# Exploring a minibinder for an Acidobacteriota ferredoxin domain

The target is a (2Fe-2S) ferredoxin domain-containing protein from Acidobacteriota.

Target sequence: MSKLRKLSAHVLVCNHITCLRRGGKASAKTLKRALKDRDLSAQVLVTKVKCLDQCGRGPVMVVYPDGVWYGGVDEETARAIVREHLEEGHAVEKRVLHDMRDGEKK

Starting minibinder: SLNVSAFERMEIRRQLYRVSQLLSDPGEKERLRVVQKAVFKGDDIAPDDRAAVKAILRRAAQHLLKSPADRAMAYYIIRRL

The predicted pose of the binder on its target:
Amino acid sequence: MSKLRKLSAHVLVCNHITCLRRGGKASAKTLKRALKDRDLSAQVLVTKVKCLDQCGRGPVMVVYPDGVWYGGVDEETARAIVREHLEEGHAVEKRVLHDMRDGEKK
Amino acid sequence: SLNVSAFERMEIRRQLYRVSQLLSDPGEKERLRVVQKAVFKGDDIAPDDRAAVKAILRRAAQHLLKSPADRAMAYYIIRRL
Repeated sequence: MSKLRKLSAHVLVCNHITCLRRGGKASAKTLKRALKDRDLSAQVLVTKVKCLDQCGRGPVMVVYPDGVWYGGVDEETARAIVREHLEEGHAVEKRVLHDMRDGEKK
Repeated sequence: SLNVSAFERMEIRRQLYRVSQLLSDPGEKERLRVVQKAVFKGDDIAPDDRAAVKAILRRAAQHLLKSPADRAMAYYIIRRL
């Protein structure tokens, strides 16, 4: 068994003071709780990082391998990321800052 | 289970979602959702769900999907299932 073999997604969570002041700690906690509730903890690694250089749009989270960057991630958005993006396979469009998968100009 | 990379699983799931958005039947949508989750988790896919999704994808490739790339991806998934 290897946690890496089951891994389908890696979520990076901005832990910069600016994001934390906007409620980023609560959003990260809610994200992890939603993963456990939906039995996705083995497939999703959540890593706190110091800064994702988008803190003016915080709280910021990024989902890989998809390459989808989210801003304004409150607890409701964190729950939506787990259900809609991670479980159902489609981005939470109104909170997307950037989707690295898109080949089209916006 | 499909035994494919995380990136390929992500691309398969995008296609299944794209096809699901073109369907009107809740039962077919649910079949796609079950398979999407199994792909994300790396779980085995039940033979009935596998057969149903293959039929849905064939119909989508022939009648619903307009992009050649989307059609090709649908046929790819059919072969992998």

Every structure and effect described here comes from computation, and none has been measured in a lab.

## Step 1: Lysine in place of Arg13

Arg13, on the binder's first helix, hydrogen-bonds to the backbone of the target's Leu86 and Glu87. Can lysine do the same job?

Prediction: The substitution is expected to reduce affinity sharply, and the binder can no longer be placed reliably. Lysine keeps the charge, but probably lacks the reach and broad hydrogen-bonding edge of arginine's guanidinium group. The starting design remains the parent, the design on which the next substitution is made.

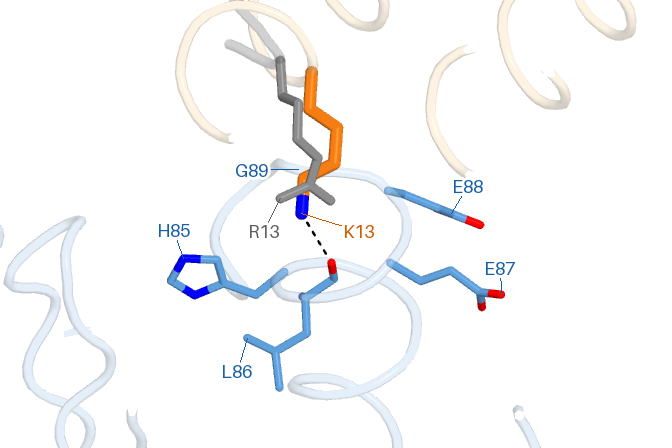
Lysine in place of Arg13 near the target's Leu86 and Glu87, with the old side chain gray, the new one orange and target residues blue. These views use one predicted model apiece and draw its polar contacts as dashes; the text counts only contacts that most of the models share.

## Step 2: Glutamate in place of Phe40

Phe40, on the second helix, nestles against the target's Ser8, Ala9, Leu40, Gln43, Val44 and Leu86, while its backbone hydrogen-bonds to Ser8. How does an acid fare here?

Prediction: A large drop in affinity is expected, with no dependable binding geometry. Burying a charge in this mostly nonpolar pocket is probably costly, so Phe40 stays.

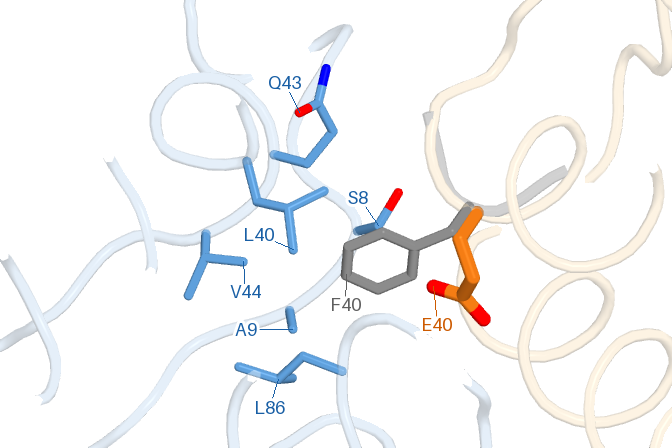
Glutamate in place of Phe40, overlaid on the parent's pose beside the target's Ala9, Leu40, Val44 and Leu86.

## Step 3: Leucine in place of Phe40

What if the ring in that same pocket gives way to a branched hydrocarbon?

Prediction: Leucine is expected to reduce affinity, though less severely than glutamate, and the pose is again uncertain. It suits the greasy surroundings but likely fills them less well than a flat ring. The parent is kept.

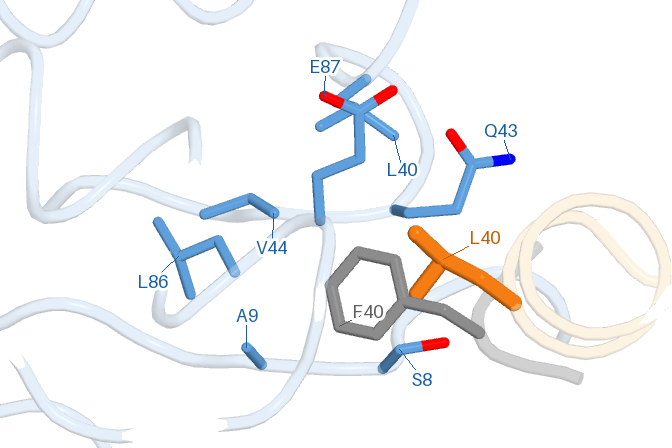
Leucine in place of Phe40, with the target's Ala9, Leu40, Val44 and Leu86.

## Step 4: Phenylalanine in place of Lys41

The binder's Lys41 forms a salt bridge with the target's Asp39 and lies against Leu40 and Gln43. Is there a role for another aromatic ring here?

Prediction: This change is expected to reduce affinity greatly and leaves the binder's position unresolved. A rigid, neutral ring cannot pair with Asp39, which may explain the loss. Lys41 stays.

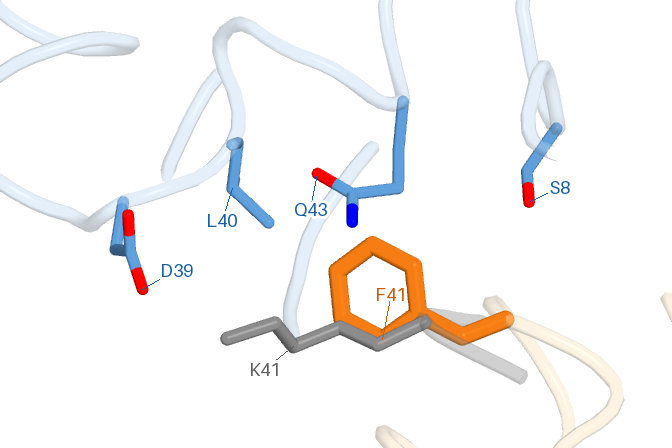
Phenylalanine in place of Lys41, near the target's Asp39, Leu40 and Gln43.

## Step 5: Asparagine in place of Phe40

Phe40 contacts the target's polar Ser8 and Gln43 as well as its nonpolar residues. Would a small amide suit that mixture?

Prediction: Affinity is expected to fall steeply, and no trustworthy pose emerges. Asparagine probably leaves the pocket underfilled and its own polar atoms unsatisfied. The parent is unchanged.

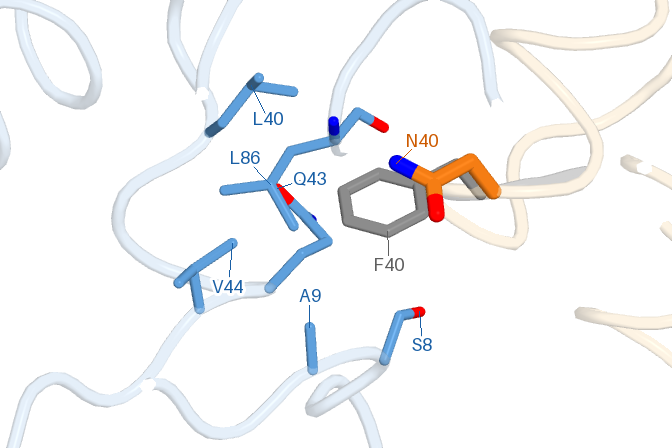
Asparagine in place of Phe40, overlaid on the parent's pose with the target's Ser8, Leu40, Gln43 and Leu86.

## Step 6: Asparagine in place of Gln36

Gln36, on the binder's second helix, only grazes the target's Glu87, Glu88 and Gly89. Does shortening it by one carbon matter?

Prediction: The substitution is expected to enhance affinity greatly. Asn36 merely brushes Glu88 and Gly89, so the contacts do not account for the gain. This variant becomes the parent.

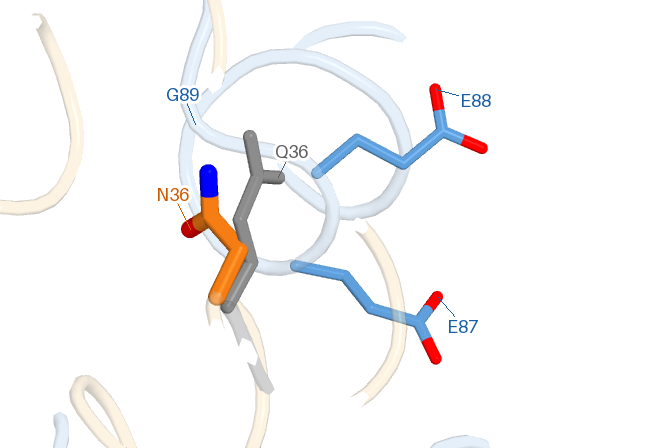
Asparagine in place of Gln36, beside the target's Glu87, Glu88 and Gly89.

## Step 7: Isoleucine in place of Arg13, arginine in place of Lys41

In the parent, Arg13 bonds to the target's backbone at Leu86 and Glu87. Lys41 engages both the charge and the backbone of the target's Asp39, and touches Leu40 and Gln43. What happens when both change?

Prediction: Together they are expected to reduce affinity sharply, and neither is kept. Arg41 preserves the Asp39 interactions, but Ile13 hardly reaches the target. The binder's Met10 also loses contact with the target's Arg101, and its Lys37 loses a salt bridge to Glu87. Given step 1, removing Arg13 is the likelier cause, though the pair cannot be separated.

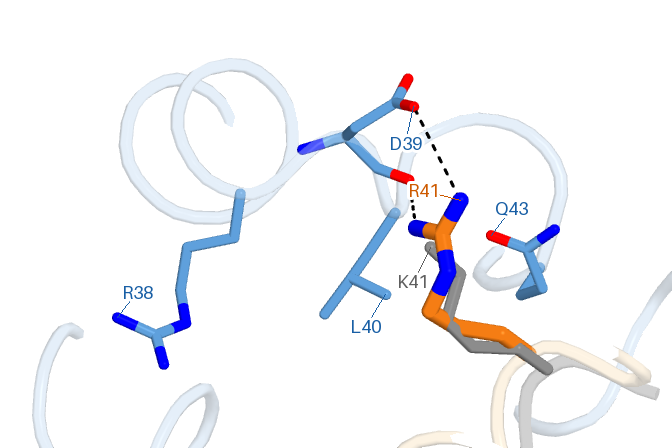
Arginine in place of Lys41, with the target's Arg38, Asp39, Leu40 and Gln43.

## Step 8: Leucine in place of Arg9, alanine in place of Tyr17

On the first helix, Arg9 hydrogen-bonds to the target's Ser8 and the backbone of Leu7, while Tyr17 rests on the target's His90. How do two nonpolar replacements fare?

Prediction: The pair is expected to reduce affinity. Leu9 makes no lasting contact, and Ala17 sits against Gly89 and His90. The second helix gains bonds to the target's Arg38, Glu87 and Glu88, but these apparently fail to compensate. Either substitution could be responsible, and both are dropped.

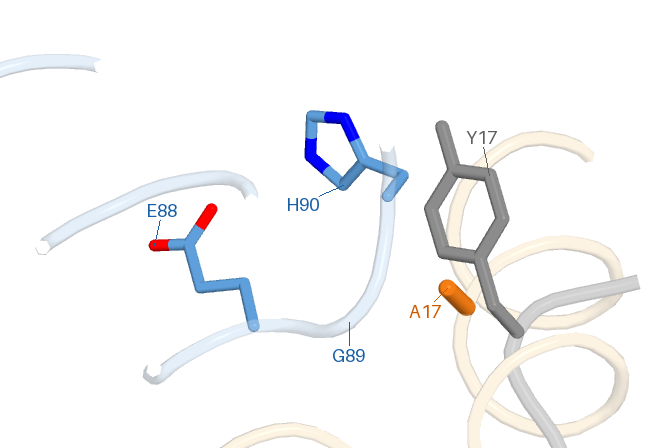
Alanine in place of Tyr17, near the target's Gly89 and His90.

## Step 9: Tyrosine in place of Phe40

Phe40 still fills the pocket lined by the target's Ala9, Leu40, Val44 and Leu86. What does adding a hydroxyl do?

Prediction: Tyrosine is expected to reduce affinity substantially, leaving the docking uncertain. The pocket may have neither room nor a hydrogen-bond partner for the hydroxyl. Phenylalanine is retained.

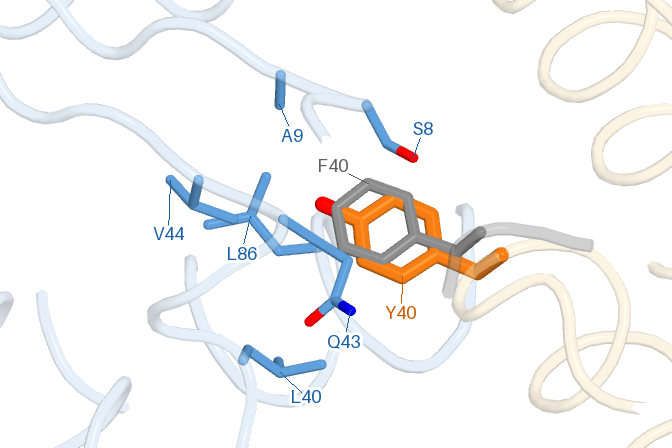
Tyrosine in place of Phe40, among the target's Ala9, Leu40, Val44 and Leu86.

## Step 10: Asparagine in place of Arg14

The binder's Arg14 lies against the target's like-charged Arg101 and forms a salt bridge with Asp102. How does a neutral side chain compare?

Prediction: A major loss of affinity is expected. Asn14 hydrogen-bonds to Arg101, but the packing and salt bridge disappear. These seem to outweigh any repulsion between the arginines, so Arg14 stays.

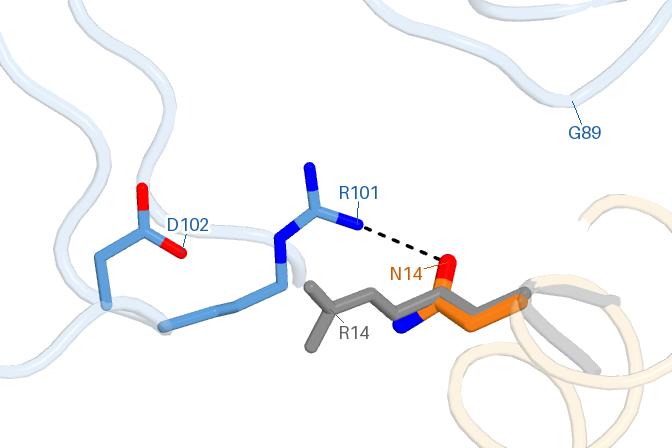
Asparagine in place of Arg14, with the target's Arg101 and Asp102.

## Step 11: Arginines in place of Lys41 and Gly42

Lys41 pairs with the target's Asp39, while Gly42, in the loop after the second helix, has no persistent target contact. What do arginines at both positions bring?

Prediction: The pair is expected to enhance affinity and is carried into the new parent. Arg42 lies along the target's Lys6 and hydrogen-bonds to Ser8 and the backbone of Lys6 and Leu7. Arg41 bonds to the backbone of the target's Arg38, touches Leu40 and uses its own backbone to bond to Gln43.

The Asp39 salt bridge is lost, as are Phe40's contact with Gln43 and the hydrogen bonds of the binder's Arg9. Arg42 appears to take over from Arg9, though the gain cannot be assigned to one substitution.

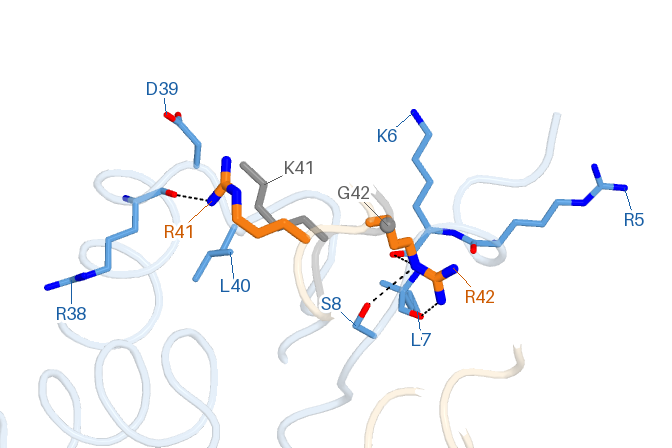
Arginines in place of Lys41 and Gly42, with the target's Lys6, Leu7, Ser8, Arg38 and Leu40.

## Step 12: Arginine in place of Lys37

Lys37, on the second helix, now leans on the target's Glu87 without a salt bridge. Does the kind of positive side chain matter?

Prediction: Arginine is expected to enhance affinity. It touches both Glu87 and Glu88 and forms a salt bridge with Glu88, probably thanks to its longer reach. Arg37 joins the parent.

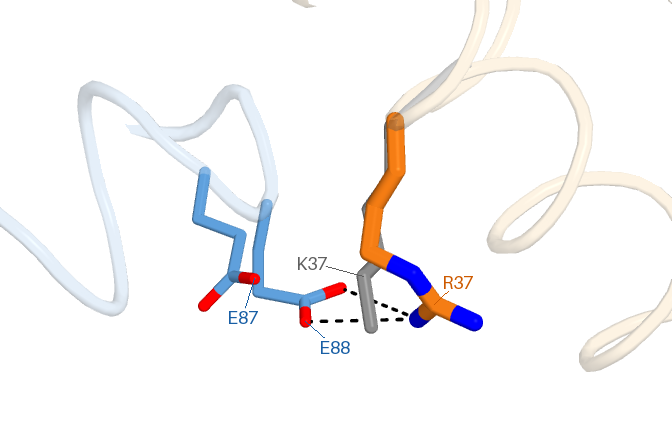
Arginine in place of Lys37, beside the target's Glu87 and Glu88.

## Step 13: Methionine in place of Arg42

Arg42 both lies against and hydrogen-bonds to the target's Lys6–Ser8 stretch. How does a long, neutral side chain behave there?

Prediction: Lower affinity is expected, so Arg42 stays. Met42 still touches Lys6 but makes no hydrogen bonds, suggesting that arginine's polar tip matters. The binder's Arg9 regains its bonds, while Met10 loses the target's Pro65 and Arg37 loses Glu88.

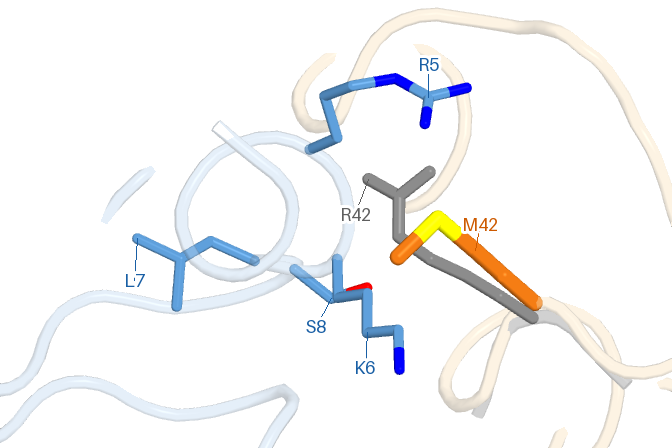
Methionine in place of Arg42, near the target's Lys6, Leu7 and Ser8.

## Step 14: Arginine in place of Met10

Met10, on the first helix, fits against the target's Pro65, Asp66 and Arg101. What does a positive charge do among these neighbors?

Prediction: The substitution is expected to reduce affinity by a wide margin. Arg10 bonds to the Pro65 backbone and still touches Asp66 and Arg101, but the binder's Arg14 loses its Asp102 salt bridge and Arg37 stops packing against Glu88. Extra charge beside Arg101 may unsettle the patch. Met10 is kept.

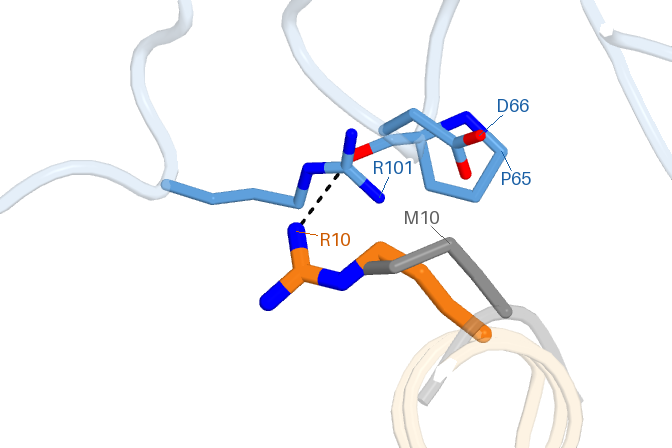
Arginine in place of Met10, with the target's Pro65, Asp66 and Arg101.

## Step 15: Lysine in place of Arg18

Arg18, on the first helix, makes no sustained contact with the target. Does lysine make a difference?

Prediction: Affinity is expected to stay essentially unchanged. Lys18 is also out of contact and carries the same charge, which likely explains the indifference. The parent keeps Arg18.

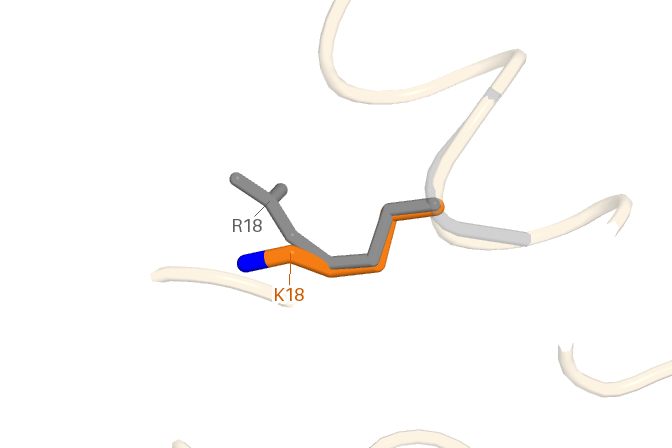
Lysine in place of Arg18, with no target residue close enough to draw.

## Step 16: Lysines in place of Arg9 and Arg42

The binder's Arg9 now only skims the target's Ser8, while Arg42 bonds along Lys6–Ser8. Can lysines stand in for both?

Prediction: The double substitution is expected to reduce affinity and is set aside. Lys9 has no stable contact. Lys42 touches Lys6 and bonds to the backbone of the target's Arg5 and Leu7, but misses Ser8. Elsewhere, the binder's Asn36 gains a bond to the Glu88 backbone and Met10 loses Pro65. Altered bonding at position 42 is a plausible cause, but is not isolated.

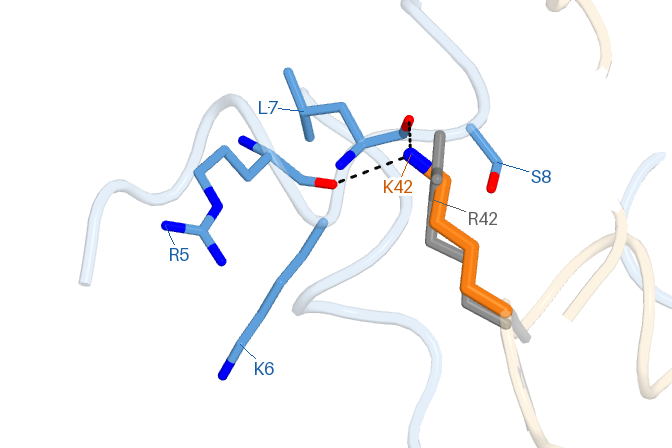
Lysine in place of Arg42, beside the target's Arg5, Lys6, Leu7 and Ser8.

## Step 17: Arginine in place of Tyr17

Tyr17 rests on the target's His90. How does arginine compare as a partner for that ring?

Prediction: Arginine is expected to reduce affinity, so Tyr17 remains. Arg17 still touches His90, but the binder's Arg14 loses its salt bridge with Asp102. A neutral ring may fit better than another positive charge one helical turn from Arg14.

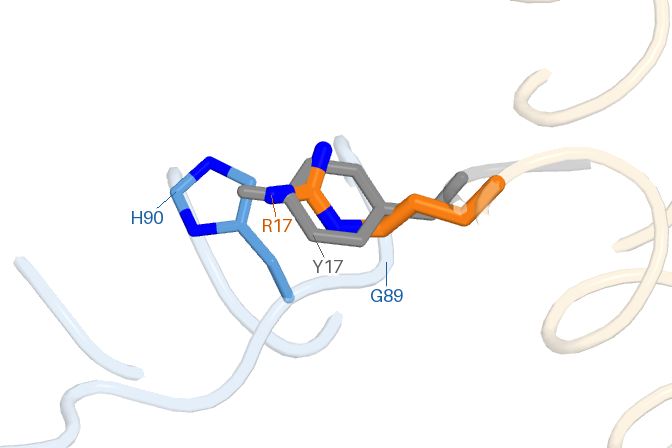
Arginine in place of Tyr17, near the target's Gly89 and His90.

## The resulting design

The best design is the one from step 12, carrying Asn36, Arg37, Arg41 and Arg42. It has a confidently modelled interface and is expected to bind much more strongly than the start. In this model, Arg41 bonds to the backbone of the target's Arg38 and Asp39 and forms a salt bridge with Glu87.

Final sequence: SLNVSAFERMEIRRQLYRVSQLLSDPGEKERLRVVNRAVFRRDDIAPDDRAAVKAILRRAAQHLLKSPADRAMAYYIIRRL

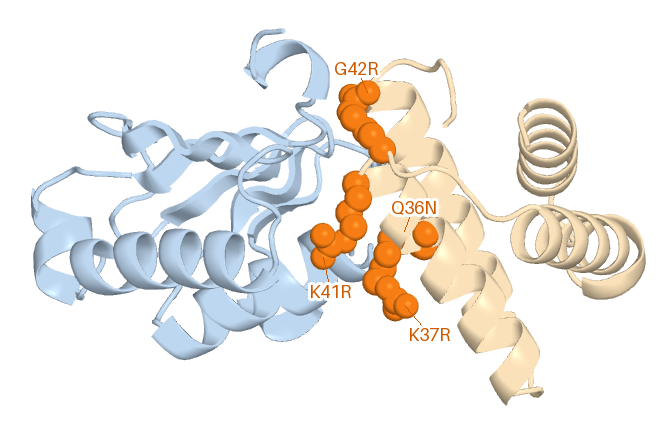
The final complex, with the target pale blue, the binder pale orange and the side chains that differ from the start as orange spheres.

## What this target wants

The predictions favor phenylalanine at binder position 40, in the pocket formed by the target's Ala9, Leu40, Val44 and Leu86. Smaller, charged or hydroxyl-bearing replacements all fare worse.

Around it, they favor arginines with specific partners on the target: position 13 for the Leu86–Glu87 backbone, 14 for Asp102, 37 for Glu88 and 42 for Lys6–Ser8. Position 41 suits a long, positive side chain near Arg38 and Asp39. Neutral packing is preferred at Met10, against Pro65, Asp66 and Arg101, and at Tyr17, against His90. Asparagine beats glutamine at position 36 for reasons the contacts leave unclear.

The predictions argue against adding positive charge at positions 10 or 17, putting phenylalanine at 41, or treating lysine and arginine as interchangeable where they meet the target.